Interviewer: The target is a lipid/polyisoprenoid-binding YceI-like domain-containing protein: MKKTLLLFLLLLSNTINAQEKMTTTNGVIIFEASIPFFEAVAAKNETLTCVLKTKKGTISFVTSIKTFRFKRALMEEHFNENYLESDRYPKAAFKGLIEKFDLKDIDPTPKDYYIKGKMTIHGKSRNIRIVAQIKKAIKGIELTSNFTLNTDDFNIEIPFIVRSKISKKVAVSVYSNLQ

The starting minibinder is: PPLSKEERRAILRRRFRYKLRRYLRTGKLSKALFYLYHYIAVFDPELYEEMDEEADRAIRARRQ

Predicted structure:
């Protein structure tokens, strides 16, 4: 009995120490752009991979472009083939650092964190700084962020026919539950 | 002074024809279809809706 309890305590200790990395593979991205002769363009991706290294506060996000879902089938096809060229550039990625991050500071009250890093979309990389809200959840932590991207920064062409009616600024919402 | 609606549409049609012709002549068929798709959305929205419905049916049929 005492040896079994000691082994169980050692396993619990190793489990606590192994919480250096918190992850998800089902994070959510929603983006919206206005197209005056179309419905409001919105797409959803539910296969966002997020990895947080809790000691350094480094965080990465990766998703496949082809898992974005649109209401319009032809718009989804054009998003992949012509806007993002997803056969050539299959992923969107961000790698960054959460400024002043300490896992011990995370509680159920959401707190704002700046995250600076490199966003890579369509084969173009840009250094950006975004704001995320991080709170303790029932399991793990919850991260949300709302920010804008400019299509020009990523060399994403908007056809001239609709260029005067489409915002170059794309609203992005991110949600991840990291465990 | 601002151009009329008809004048702006005529300019868009001329630019579209020029760009479409260039893409076809250079073998950039995917780009040609991309521009044609947006042209139809602006100039023939009923056909645009039909194309979207047809594409959706074709995708669903392929998944079966």
């Amino acid at each position: 009995m005492k040896k079994t309890l000691l082994l169980f305590l050692l396993l619990l200790s190793n489990t606590i120490n192994a919480q250096e990395k918190m992850t998800t593979t089902n994070g959510v991205i929603i983006f919206e752009a206005s197209i005056p002769f179309f419905e409001a363009v919105a797409a959803k991706n539910e296969t966002l991979t997020c990895v947080l290294k809790t000691k350094k506060g480094t965080i990465s996000f990766v998703t496949s472009i082809k898992t974005f879902r649109f209401k319009r089938a032809l718009m989804e096809e054009h998003f992949n083939e012509n806007y993002l060229e997803s056969d050539r550039y299959p992923k969107a990625a961000f790698k960054g650092l959460i400024e002043k991050f300490d896992l011990k500071d995370i509680d159920p009250t959401p707190k704002d964190y700046y995250i600076k890093g490199k966003m890579t979309i369509h084969g173009k990389s840009r250094n950006i700084r975004i704001v995320a809200q991080i709170k303790k959840a029932i399991k793990g932590i919850e991260l949300t962020s709302n920010f804008t991207l400019n299509t020009d920064d990523f060399n994403i062409e908007i056809p001239f026919i609709v260029r005067s009616k489409i915002s170059k600024k794309v609203a992005v919402s991110v949600y991840s539950n990291l465990q | 002074p601002p151009l009329s609606k008809e004048e702006r549409r005529a300019i868009l049609r001329r630019r579209f024809r020029y760009k479409l012709r260039r893409y076809l002549r250079t073998g950039k068929l995917s780009k040609a279809l991309f521009y044609l798709y947006h042209y139809i959305a602006v100039f023939d929205p009923e056909l645009y809706e039909e194309m979207d419905e047809e594409a959706d049916r074709a995708i669903r049929a392929r998944r079966q």

Every structure and binding outcome here is predicted, and none is measured.

True or false: the binder variant Leu12Tyr/Tyr48Gln/Ala55Met binds less tightly than the starting design.

Designer: True, it is predicted to bind less tightly. Originally, Leu12 rests against the target's Phe160 and Ile161, Tyr48 against its Arg72, and Ala55 against its Leu74. The variant cannot be placed reliably, and no single substitution can be blamed. The starting design remains the incumbent.

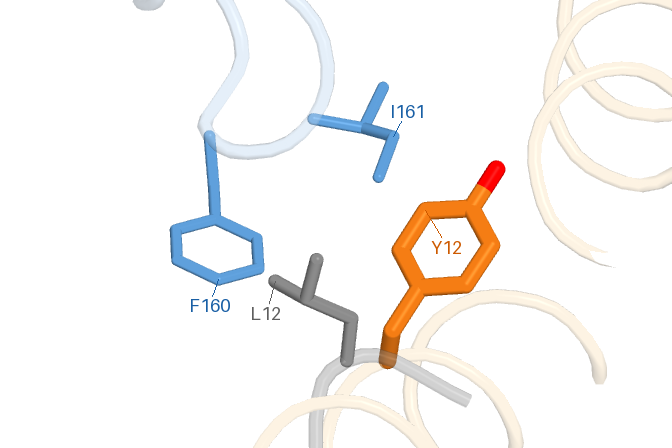
Leu12Tyr beside target Phe160 and Ile161, with the old side chain gray, the new one orange and target residues blue. Only one of the repeated predictions is pictured each time, with dashes for its possible hydrogen bonds; some don't hold up in repeat predictions, and the text doesn't count them.

Interviewer: After Tyr48Phe alone, does binding go down?

Designer: No, predicted binding goes up sharply, making this the incumbent. Without its hydroxyl, the ring only grazes target Arg72. Elsewhere, binder Tyr37 gains contact with target Met75, and hydrogen bonds to the target's backbone pass from binder Asp52 to Asp56 and Arg60. The benefit may come from the third helix settling differently.

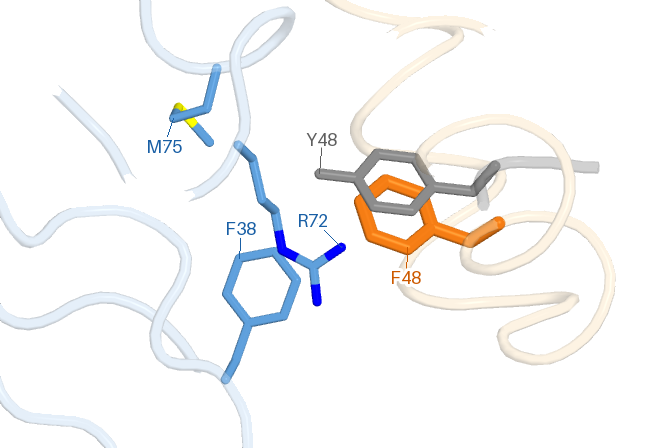
Tyr48Phe with target Phe38, Arg72 and Met75.

Interviewer: Relative to the incumbent, is Phe34Trp/Ile40Leu tighter or looser?

Designer: Tighter in the predictions, so both substitutions carry forward. Trp34 keeps the old ring's contacts with target His78, Asn82, Tyr83 and Pro159, and also reaches Glu157. Neither residue at binder position 40 touches the target consistently. The broader ring is the likelier cause, though it is not isolated.

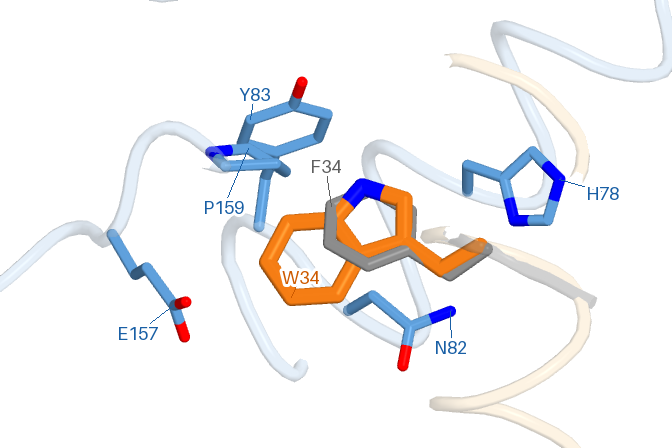
Phe34Trp among target His78, Asn82, Tyr83, Glu157 and Pro159.

Interviewer: How does Trp34Ile/Asp56Trp look for binding?

Designer: Very poor; modelled binding deteriorates greatly, and no dependable pose emerges. Isoleucine probably cannot span the surface that Trp34 covers. Meanwhile, a bulky ring replaces Asp56, which lies against target Arg72 and hydrogen-bonds to the backbone of target Ala73. Either change could be responsible.

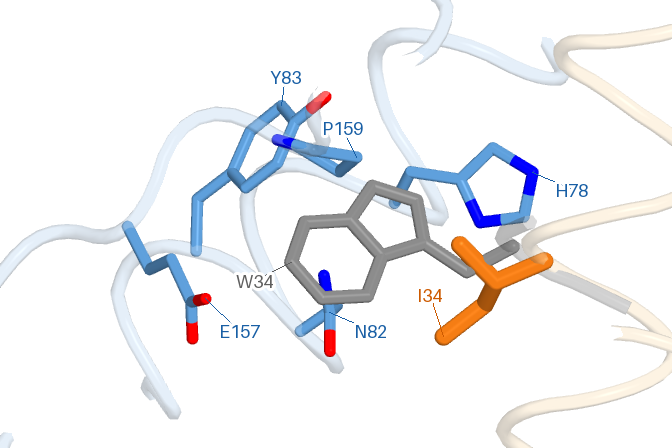
Trp34Ile among target His78, Asn82, Tyr83, Glu157 and Pro159.

Interviewer: With Tyr37Gln/Tyr39Arg/Asp52Ile, do we lose affinity?

Designer: Yes, predicted affinity falls steeply. In the incumbent, Tyr37 covers target Leu74, Met75 and His78, Tyr39 meets target Ile161, and Asp52 forms a salt bridge with target Arg72. The variant's placement is uncertain, but putting polar groups against greasy surfaces while removing a charge pair is plausibly costly.

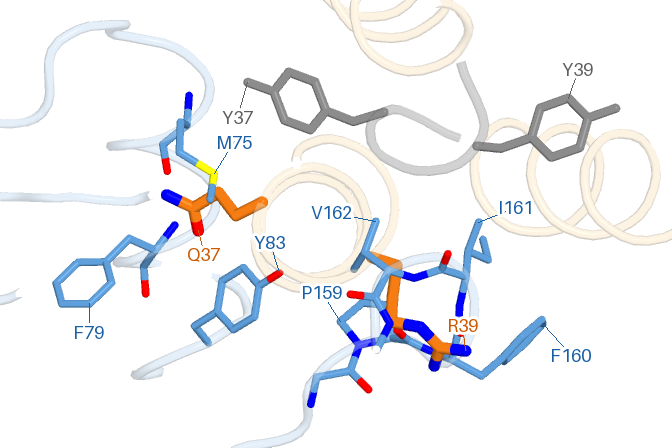
Tyr37Gln and Tyr39Arg overlaid on the earlier design's pose, with target residues including Met75, Tyr83 and Ile161.

Interviewer: True or false: Lys31Glu/Asp56Met binds less tightly than the incumbent.

Designer: True, much less tightly by prediction, with no trustworthy pose. Lys31 only brushes target Asn82, but pairs with target Glu157 in the starting design, so a glutamate might be repelled. Methionine is also a poor replacement for Asp56's hydrogen bond to target Ala73. The two effects cannot be separated.

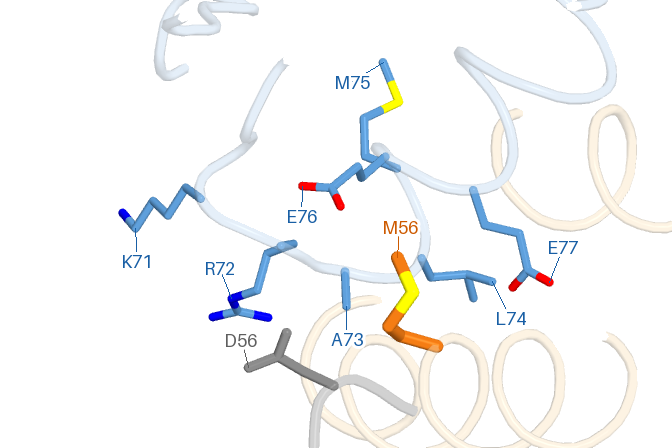
Asp56Met overlaid on the earlier design's pose, beside target Lys71 through Glu77.

Interviewer: Does binding drop after His38Ala?

Designer: Yes, computed binding goes down, so histidine stays. Alanine still touches target Pro159 and Val162 but loses the hydrogen bond to target Tyr83. Binder Trp34 picks up a bond to that tyrosine, and binder Phe48 reaches target Phe38, apparently without compensating in this setting.

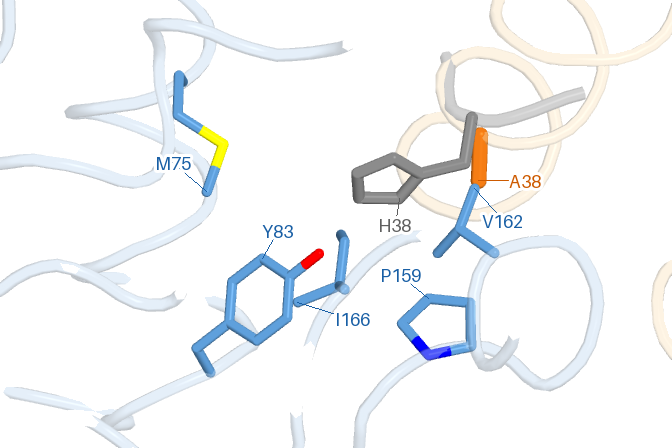
His38Ala with target Met75, Tyr83, Pro159, Val162 and Ile166.

Interviewer: Is Leu12Asn/Trp34Phe a tighter or a looser binder than the incumbent?

Designer: Far looser, as modelled. Asn12 touches target Phe160 and Ile161, where leucine touches just Phe160, but a polar amide is probably a poor partner for them. Phe34 gives up the contact with target Glu157, and binder Phe16 leaves target Ile161. Both substitutions may contribute.

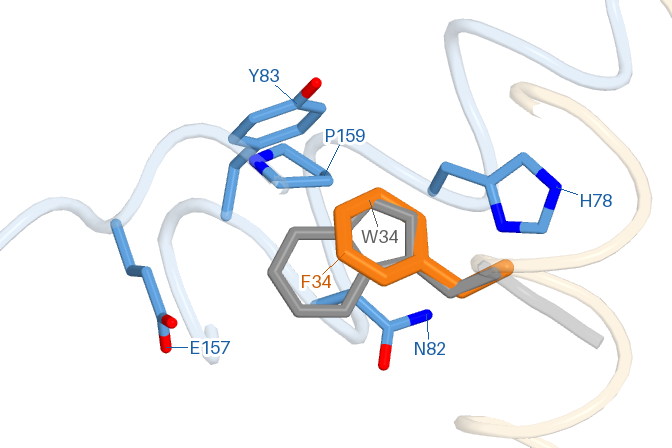
Trp34Phe among target His78, Asn82, Tyr83, Glu157 and Pro159.

Interviewer: What is the binding outlook for Trp34Lys/Tyr37Arg/Phe43Gln?

Designer: Very poor; expected binding is much weaker, and the complex has no convincing arrangement. Trp34 and Tyr37 cover much of the target's helical surface between Leu74 and Tyr83, while Phe43 just skims its Ile161. Flexible charged or polar chains probably cannot replace that aromatic packing.

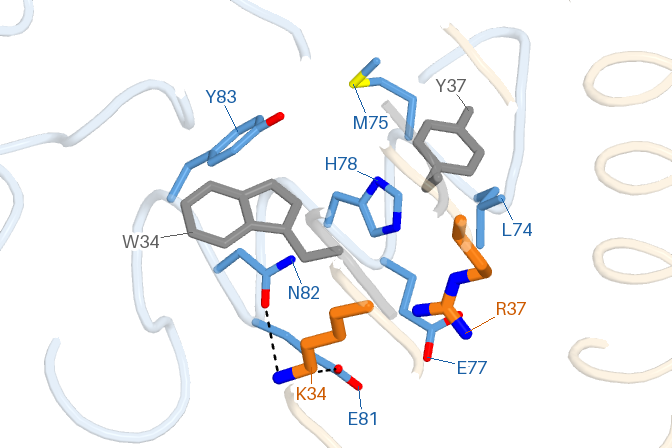
Trp34Lys and Tyr37Arg with target residues including Leu74, Met75, His78 and Tyr83.

Interviewer: Does Val42Ile/Ala55Ile cost affinity?

Designer: Yes, predicted affinity falls a long way. Binder position 42 keeps target Lys165 but trades Ile161 for Val162, while position 55 stays on target Leu74. Binder Phe16 and Asp56 lose their packing against target Ile161 and Arg72, respectively. The added bulk may nudge neighboring contacts apart.

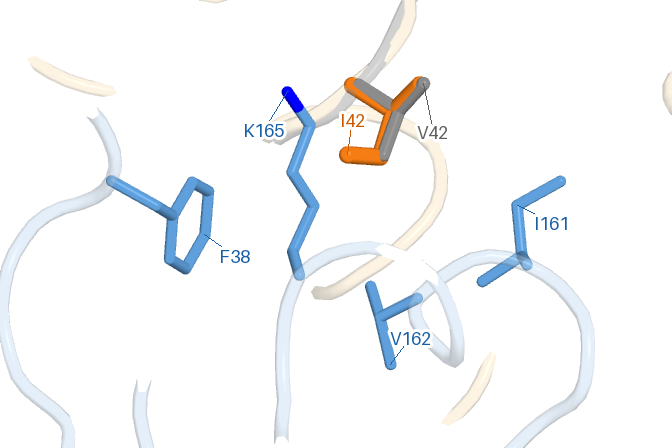
Val42Ile with target Phe38, Ile161, Val162 and Lys165.

Interviewer: True or false: Leu12Phe binds less tightly than the incumbent.

Designer: True, and the predicted loss is large. Phenylalanine meets target Phe160 as leucine does, but binder Lys19 loses that same partner, and binder Asp56 no longer leans on target Arg72. The ring may crowd its surroundings, though these contacts hardly explain so large a drop.

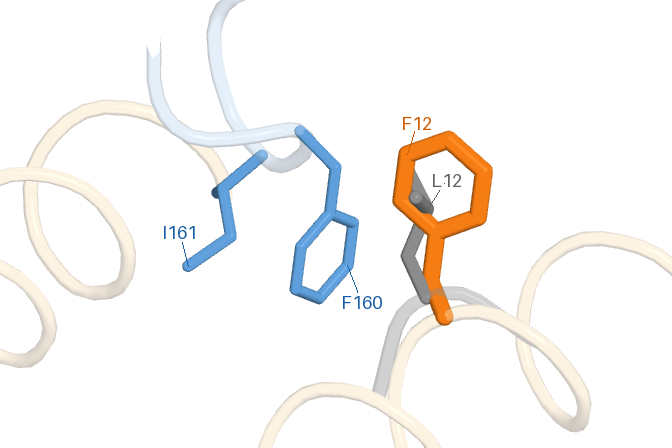
Leu12Phe beside target Phe160 and Ile161.

Interviewer: After Ser4Thr/Tyr23Phe, does binding go down?

Designer: No, modelled binding goes up, and this becomes the incumbent. Position 4 has no lasting target contact either way. Phe23, unlike the tyrosine, lies against target Glu77. Binder Phe16 gains target Leu74, and binder Leu29 gains target Glu77 and His78, while binder Leu12 and Arg15 leave target Phe160. The first helix seems to shift its grip toward the target's helical surface.

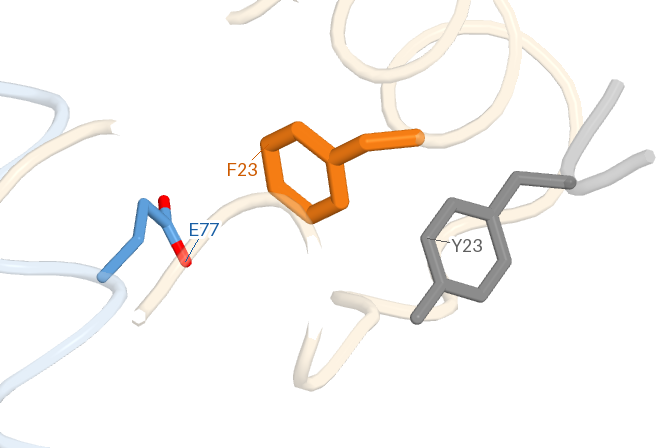
Tyr23Phe beside target Glu77, with the old binder overlaid on the new pose.

Interviewer: Against that incumbent, is Asp52Ser tighter or looser?

Designer: Looser by prediction, so aspartate stays. Serine still touches target Arg72 but cannot form the salt bridge, suggesting that the charge matters. Binder Phe16 and Phe23 also lose their new contacts with target Leu74 and Glu77.

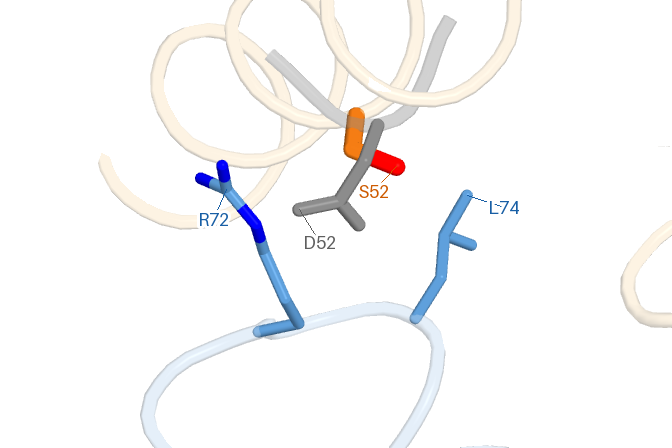
Asp52Ser beside target Arg72 and Leu74.

Interviewer: How does Lys19Glu/Leu29Ala/His38Ala look for binding?

Designer: Promising: predicted binding improves, and all three carry forward. Ala29 gives up leucine's contacts with target Glu77 and His78, keeps Glu81, and hydrogen-bonds through its own backbone to target Asn82. Ala38 retains only target Pro159, losing Tyr83 and Val162, and position 19 has no steady contact before or after. Binder Tyr35 gains a hydrogen bond to target Glu157. Since His38Ala alone hurts an earlier incumbent, its effect may depend on context or be outweighed here, perhaps by a better-seated loop around Ala29.

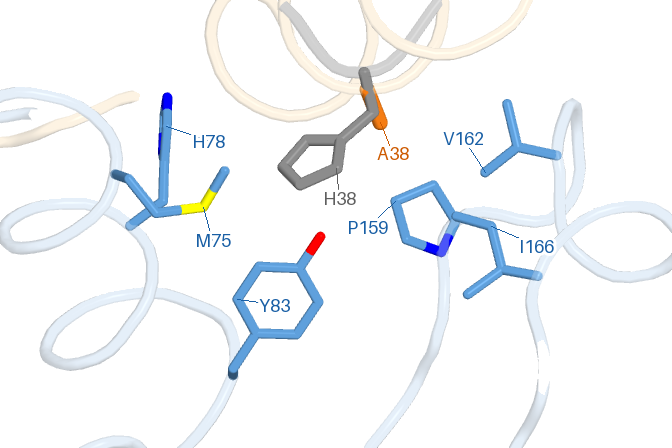
His38Ala with target residues including His78, Tyr83, Pro159 and Val162.

Interviewer: If we make Ala38Lys, do we lose affinity?

Designer: Yes, computed affinity falls sharply. Lysine reaches beyond target Pro159 to Ile161 and Val162, but the binder shifts. Its Trp34 gains new partners, while its loop loses the packing against target Glu81 and the hydrogen bond to Asn82. A long charged chain seems ill suited to this hydrophobic spot.

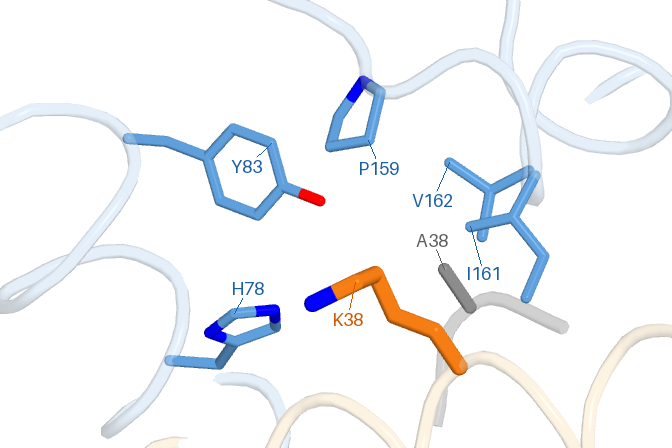
Ala38Lys with target His78, Tyr83, Pro159, Ile161 and Val162.

Interviewer: Which design is best overall?

Designer: The one carrying Ser4Thr/Lys19Glu/Tyr23Phe/Leu29Ala/Phe34Trp/His38Ala/Ile40Leu/Tyr48Phe. It is predicted to bind far better than the start, with a confidently modelled interface. Its sequence is: PPLTKEERRAILRRRFRYELRRFLRTGKASKALWYLYAYLAVFDPELFEEMDEEADRAIRARRQ

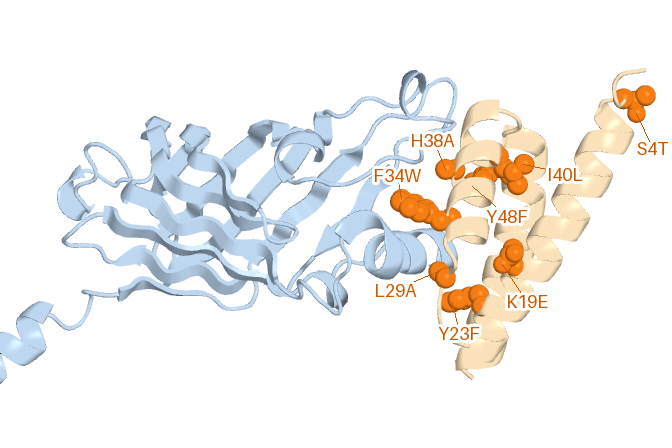
The whole final complex, with the target pale blue, the binder pale orange and side chains that differ from the start as orange spheres.

Interviewer: What does this target want from a binder?

Designer: The predictions favor an aromatic face on the binder's second helix. Trp34 spans target His78, Asn82, Tyr83, Glu157 and Pro159, and Tyr37 covers target Leu74, Met75 and His78. Binder Tyr35, Tyr39, Val42 and Phe43 line the target's stretch from Glu157 to Ile166.

On the third helix, they favor phenylalanine over tyrosine at 48 and an acidic residue at 52 to pair with target Arg72, each supported by a single substitution. Evidence for keeping Asp56 bonded to the target's backbone, for compact Val42 and Ala55, and for Phe23 and Ala29 comes only from combined changes, as it does for Trp34 and Tyr37.

They disfavor lysine at binder position 38 and phenylalanine at 12, as well as variants that replace the central rings with polar or charged chains or add bulk at 42, 55 and 56.